Mutations in a minibinder against the toxin RelE

The target is the bacterial addiction module toxin RelE.

Target sequence: MNFRETKEFENDFKKLNKKFRSLPEDLERLKKLLTKEPLGVGKHFAVLHNSPSLSIVKARLACKYLKNSTSSLRVIYAYHEETKEIELIEFIELYFKSSKAREDFARLQEYLKAHKS

Starting binder: MMSLEELKAKAKDIADNFESYSFMEVAAFYNGVFELAEKDPELEDEALKLGAEFEEKNDELEIEAEAAEKEANQ

Predicted structure:
């Protein structure tokens, strides 16, 4: 499994890592899960777009320091499956749910437009 | 391609029948939102707004369902 981050995600990460010091480890745990289950498992994952070669998924980022899912981090990522041998996960957004309106779907729309086959 | 009115009706139906829809059926709704936004510039902003508002409500419903399940297990 190959992982990338958009520039926008990197900016999100830098900002939130100042508040959430475990974020690098939390993201690494997510990556390990996604290697086995690219679309995630259970109610902590929501598919926001699905096509044969591309899925957009929102995940609640599991963090043992966050006891309430309304106060948890959210990750939006793309899963690209060009062939069964070539898989890529690209992280698009990272945000904290309880304190801010989430970013609108414009970033996702631009991502989908840019990654059309 | 679903129209804006069809997407609005679908969003309401999913929200009203939260436990009756699979994650793949909800993903099909989001596919319709992004397809309309791409193909109809006059409706782009309204389609994207509908998708984002639905997603926030759907996330809240998931959180409420988890809280209710936790309370029932005490």
């Amino acid at each position: 499994m190959n992982f990338r981050e958009t520039k926008e995600f990197e900016n999100d990460f830098k900002k939130l890592n100042k508040k959430f010091r475990s974020l690098p480890e939390d993201l690494e745990r997510l990556k390990k899960l996604l290697t086995k289950e690219p679309l995630g498992v259970g109610k902590h994952f929501a598919v926001l777009h699905n096509s044969p070669s591309l899925s957009i998924v929102k995940a609640r980022l599991a963090c043992k320091y966050l006891k309430n899912s309304t106060s948890s981090l959210r990750v939006i990522y793309a899963y690209h499956e060009e062939t069964k041998e070539i898989e890529l996960i690209e992280f698009i957004e990272l945000y904290f749910k309880s304190s801010k309106a989430r970013e609108d779907f414009a970033r996702l729309q631009e991502y989908l437009k840019a990654h059309k086959s | 391609m679903m129209s804006l009115e069809e997407l609005k009706a679908k969003a309401k139906d999913i929200a009203d029948n939260f436990e009756s829809y699979s994650f793949m059926e909800v993903a099909a709704f989001y596919n319709g939102v992004f397809e309309l936004a791409e193909k109809d510039p006059e409706l782009e902003d309204e389609a994207l707004k509908l998708g984002a508002e639905f997603e926030e409500k759907n996330d809240e419903l998931e959180i409420e369902a988890e809280a209710a399940e936790k309370e029932a297990n005490q």

All structures and outcomes here are computed predictions, not measurements, and real binding may differ.

1. Binder Glu62 only grazes target Lys43 and Arg60, so what comes of changing glutamate 62 to serine? The variant scores far above the start and becomes the running best. Ser62 hydrogen bonds to Arg60, where a shorter side chain probably fits more easily.

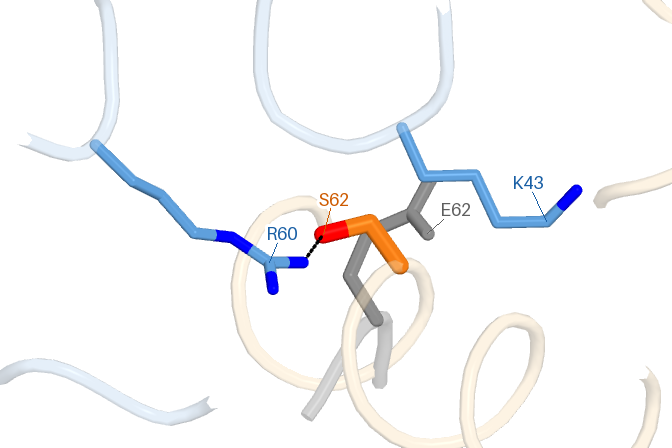
Glutamate 62 to serine, with the old side chain gray, the new one orange, and target Lys43 and Arg60 blue. These views use one predicted model apiece and draw its polar contacts as dashes; some don't hold up in repeat predictions, and the text doesn't count them.

2. What follows from mutating glutamate 66 to arginine, when the glutamate hydrogen bonds to target His44 and forms a salt bridge with Arg60? A far weaker binder is expected. It cannot be placed reliably on the target, plausibly because a positive charge now faces Arg60.

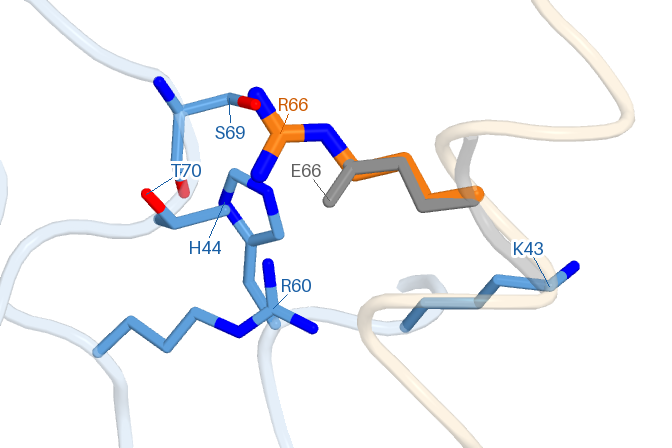
Glutamate 66 to arginine, laid onto the earlier pose near target His44 and Arg60.

3. Binder Ile63 rests against target Thr70. How does isoleucine 63 to tryptophan fare? It scores far below the running best. The ring touches Thr70 and target Arg60, but binder Ser62 loses its hydrogen bond to that arginine, suggesting that the bulk disturbs its surroundings.

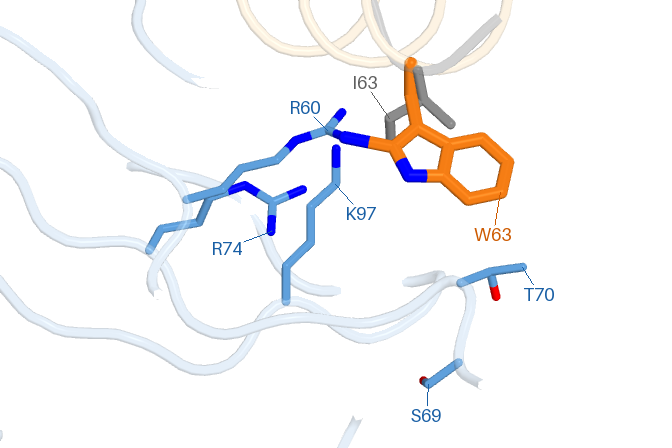
Isoleucine 63 to tryptophan, beside target Arg60 and Thr70.

4. Binder Phe23 leans on target Val47, while Glu53 has no lasting contact. What do phenylalanine 23 to lysine and glutamate 53 to aspartate do together? The variant is expected to be a stronger binder, and both mutations are kept. Lys23 still meets Val47 and adds hydrogen bonds to the target backbone at Leu39 and Gly40, while Asp53 finds no steady partner. The lysine seems the likelier cause, but neither mutation is tested alone.

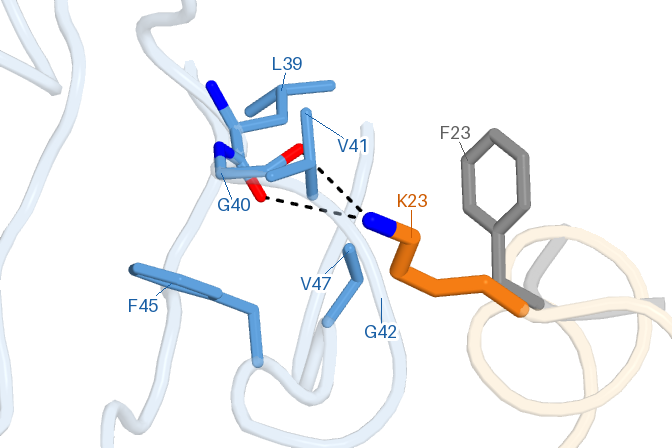
Phenylalanine 23 to lysine, with target Leu39, Gly40 and Val47.

5. In the running best, Ser62 now only brushes target Lys43 and Arg60. Does serine 62 to aspartate matter? The variant scores about the same and is set aside. Asp62 touches both just as lightly. Since this acid is tolerated, glutamate's drawback was probably length more than charge.

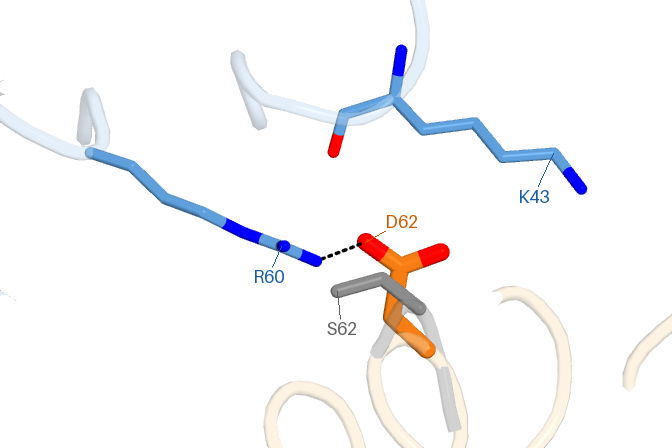
Serine 62 to aspartate, near target Lys43 and Arg60.

6. What is the effect of alanine 52 to glutamine, where the alanine lies against target Ala101, Arg102 and Phe105? Predicted binding is essentially unchanged, so alanine stays. Gln52 contacts target Arg102, Glu103 and Phe105, hydrogen bonding to the backbone of the last two. Those bonds may only repay the cost of taking an amide out of water.

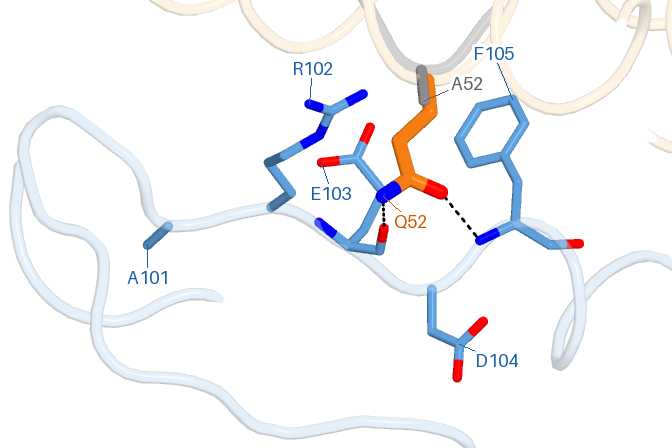
Alanine 52 to glutamine, with target Arg102, Glu103 and Phe105.

7. The binder's Leu48 sits against target Ala106 and Gln109. Where does leucine 48 to histidine land? It scores about level with the running best and is not kept. Histidine retains both contacts, reaches target Phe105 and hydrogen bonds to Gln109, perhaps an even trade for leucine's greasier surface.

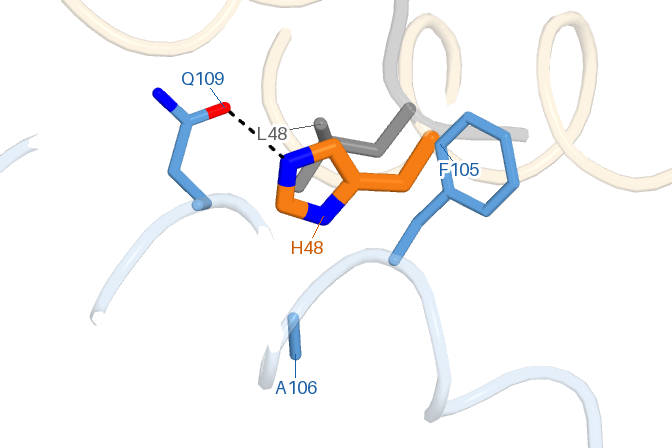
Leucine 48 to histidine, beside target Phe105, Ala106 and Gln109.

8. What about alanine 52 to phenylalanine, again replacing the methyl group beside target Ala101, Arg102 and Phe105? Neither stronger nor weaker binding is expected, and alanine remains. The ring keeps those neighbors and adds target Lys100. This position appears to have spare room that earns little when filled.

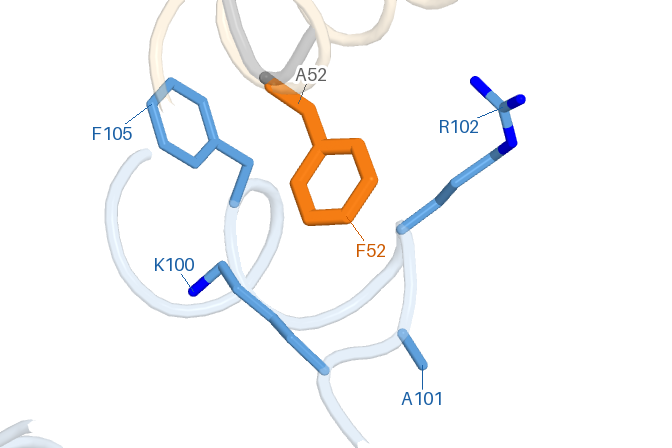
Alanine 52 to phenylalanine, with target Lys100, Ala101, Arg102 and Phe105.

9. Binder Phe34 nestles among target Phe105, Leu108, Gln109 and Leu112. How does phenylalanine 34 to leucine compare? This variant scores below the running best. Leucine reaches only Phe105 and Leu108, so the larger ring probably covers this mostly hydrophobic helix face better.

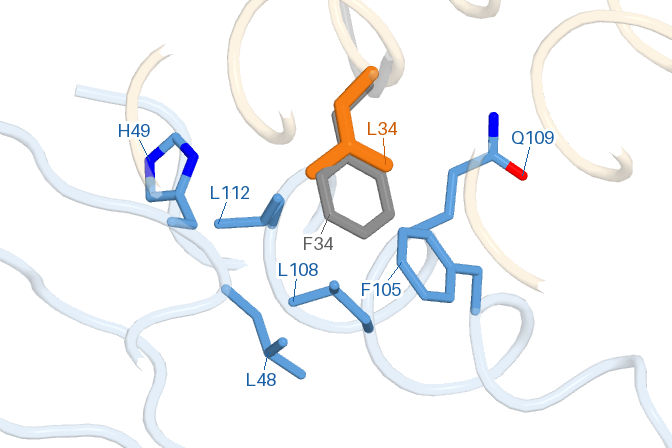
Phenylalanine 34 to leucine, facing target Phe105, Leu108, Gln109 and Leu112.

10. What happens on changing tyrosine 30 to isoleucine, when the tyrosine spans target Val47, Leu48 and Phe105? The result is expected to be a much weaker binder. Ile30 keeps the last two contacts but misses Val47, and binder Asn31 loses its hydrogen bond to the backbone of target Asn50. A short, branched side chain seems unable to bridge the patch.

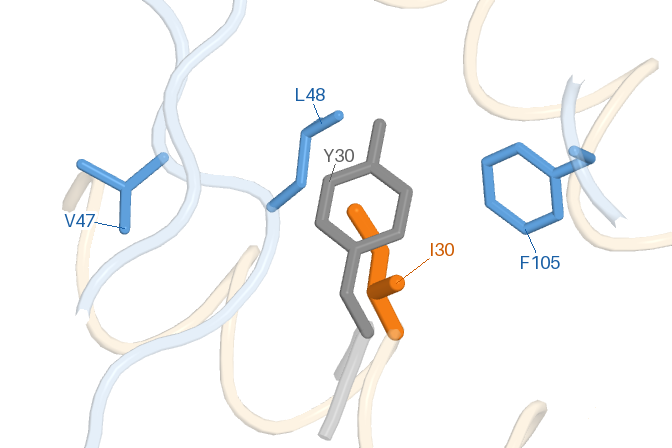
Tyrosine 30 to isoleucine, with target Val47, Leu48 and Phe105.

11. Binder Glu38 forms a salt bridge with target Lys116. What does glutamate 38 to glutamine bring? It scores above the running best and takes its place. Gln38 lies along target Gln109 and Lys113 and hydrogen bonds to Gln109. That closer fit may be worth more than the charge pair.

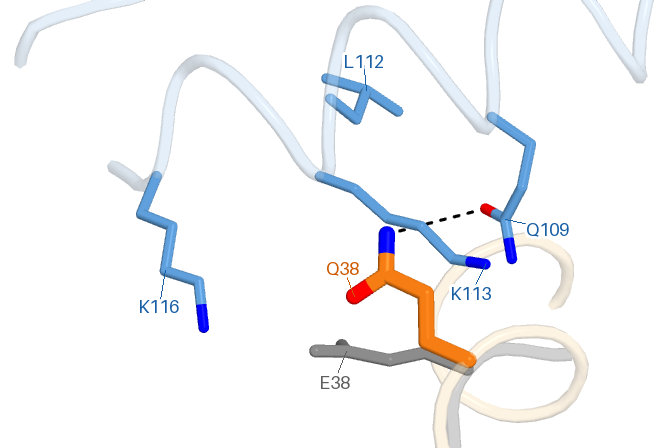
Glutamate 38 to glutamine, near target Gln109, Lys113 and Lys116.

12. With binder Glu44 now paired to target Lys113 by a salt bridge, how does glutamate 44 to valine turn out? Weaker binding is predicted, and glutamate stays. Valine makes no lasting target contact, so the likely cost is a polar interaction lost with nothing to replace it.

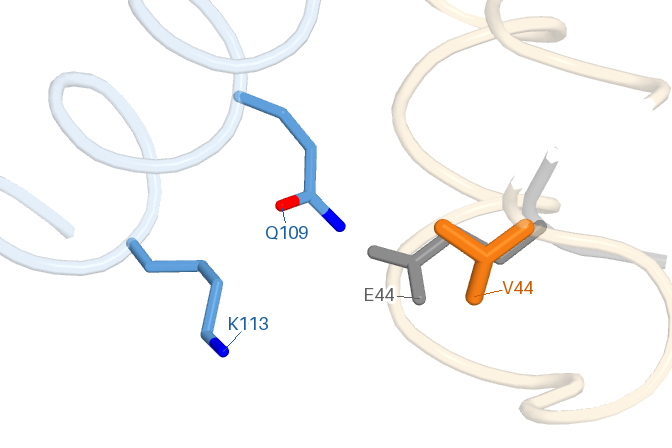
Glutamate 44 to valine, with target Gln109 and Lys113.

13. Binder Glu55 touches target Phe105 and forms a salt bridge with Lys58. Which way does glutamate 55 to serine go? The variant scores above the running best and replaces it. Ser55 stays against Phe105 and hydrogen bonds to target Lys58 and Glu103, while binder Glu56 gains a salt bridge to target Arg102. A small polar residue may let the helix settle more snugly.

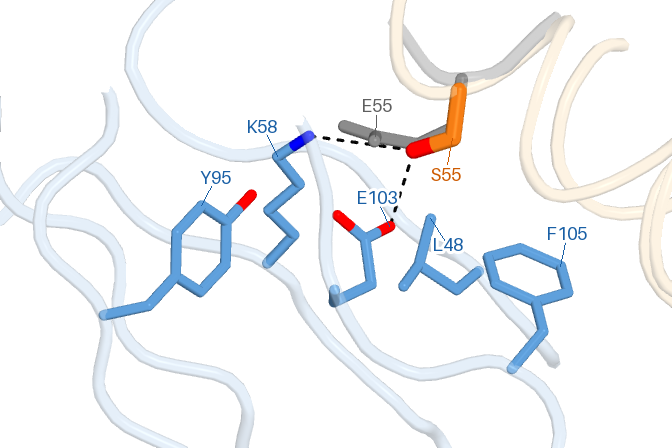
Glutamate 55 to serine, beside target Lys58, Glu103 and Phe105.

14. What results from serine 55 to alanine, given the serine's hydrogen bonds to target Lys58 and Glu103? Alanine scores below the running best. It still touches target Phe105 and bonds to Lys58 through its backbone, but the Glu103 bond is gone. The hydroxyl therefore seems to matter as well as small size.

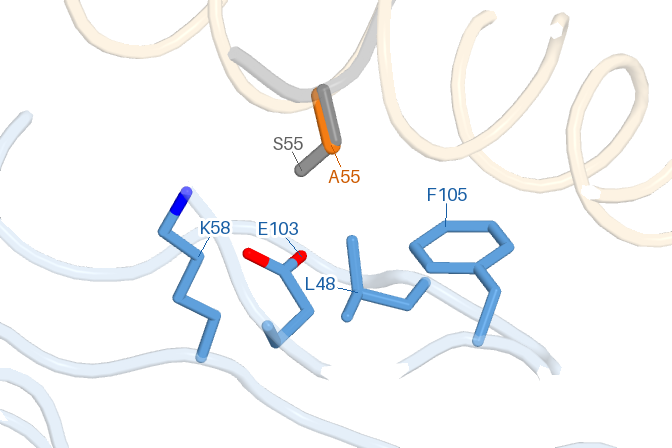
Serine 55 to alanine, beside target Lys58, Glu103 and Phe105.

15. Neither Glu19 in a binder loop nor Lys70 on its third helix steadily contacts the target. How do glutamate 19 to serine and lysine 70 to tyrosine fare together? They score roughly even with the running best, and neither is carried forward. The new residues also lack steady contacts, which probably explains the tie.

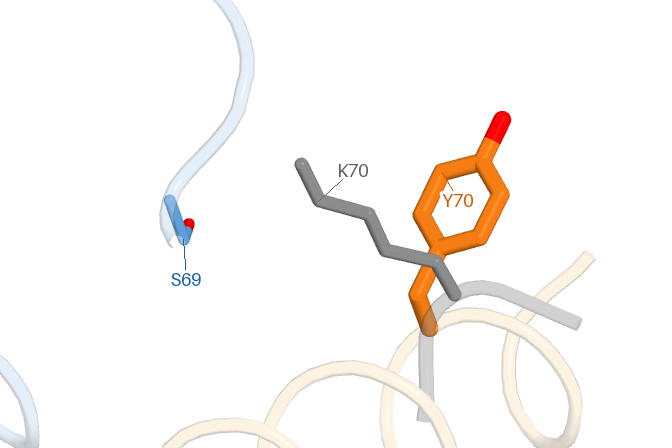
Lysine 70 to tyrosine, with target Ser69.

16. Binder Gly51 lies just within reach of target Phe105. What does glycine 51 to leucine do? Binding is expected to be far weaker. Leu51 presses on Phe105, while binder Tyr30 loses both Phe105 and target Val47. The added side chain likely crowds the tyrosine off its patch.

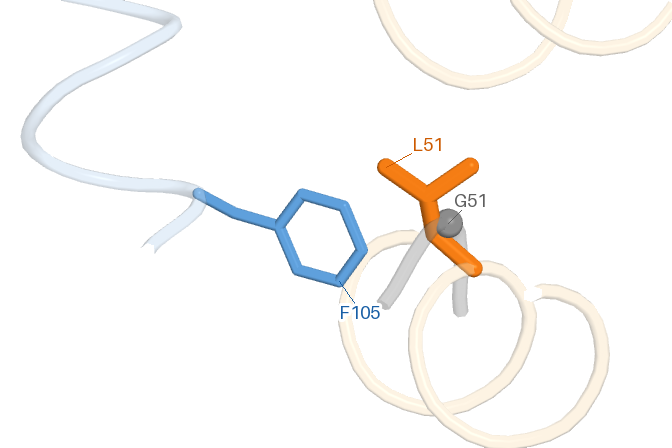
Glycine 51 to leucine, next to target Phe105.

17. Binder Gln38 hydrogen bonds to target Gln109 and Lys116, and binder Glu44 now sits near the like charge of target Glu110. What comes of combining glutamine 38 to glutamate with glutamate 44 to lysine? The pair scores about the same as the running best and is not adopted. Glu38 regains its salt bridge to Lys116. Lys44 pairs with Glu110 and hydrogen bonds to Gln109, though it nears target Lys113. Since glutamate at 38 scored below glutamine earlier, the lysine may be offsetting a loss.

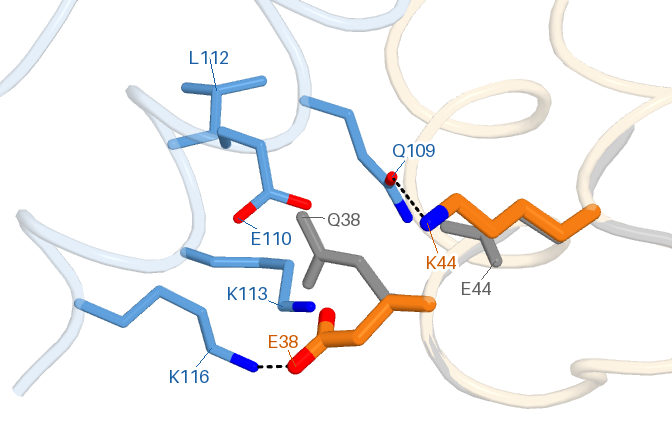
Glutamine 38 to glutamate and glutamate 44 to lysine, with target Gln109, Glu110, Lys113 and Lys116.

18. Binder Ser55 hydrogen bonds to target Lys58 and Glu103, and binder Glu69 forms a salt bridge with target Lys43. Where do serine 55 to threonine and glutamate 69 to aspartate lead? Together they score far below the running best. Asp69 keeps its salt bridge, whereas Thr55 touches target Lys58 and Phe105 without either hydrogen bond. Threonine's extra methyl group is the likelier culprit, though the mutations are not separated.

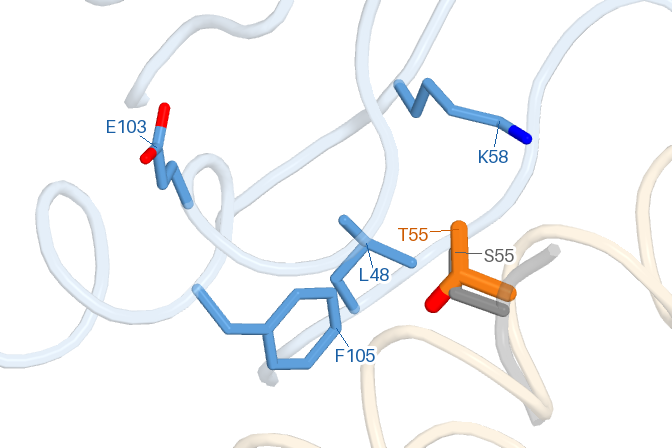
Serine 55 to threonine, beside target Lys58, Glu103 and Phe105.

The best design overall is variant 13, which carries Lys23, Gln38, Asp53, Ser55 and Ser62. It scores far above the start, and its interface is predicted with confidence.

Final binder: MMSLEELKAKAKDIADNFESYSKMEVAAFYNGVFELAQKDPELEDEALKLGADFSEKNDELSIEAEAAEKEANQ

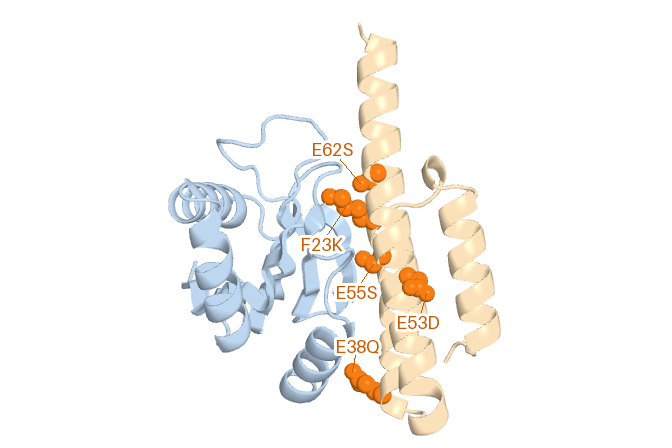
The final complex, with the target pale blue, the binder pale orange and side chains that differ from the start as orange spheres.

Against RelE, the predictions favor aromatic residues at binder positions 30 and 34, covering target Val47, Leu48, Phe105, Leu108 and Leu112. Around that core they favor glutamine at 38, serine at 55, a short polar residue at 62 and glutamate at 66, opposite target Arg60. Lysine at 23, reaching the target backbone, and a charged residue at 44 also appear suitable, while binder positions 48 and 52 tolerate the changes tried. The predictions disfavor bulk at 51 or 63, smaller aliphatic residues at 30 or 34, valine at 44, arginine at 66, and alanine or probably threonine at 55.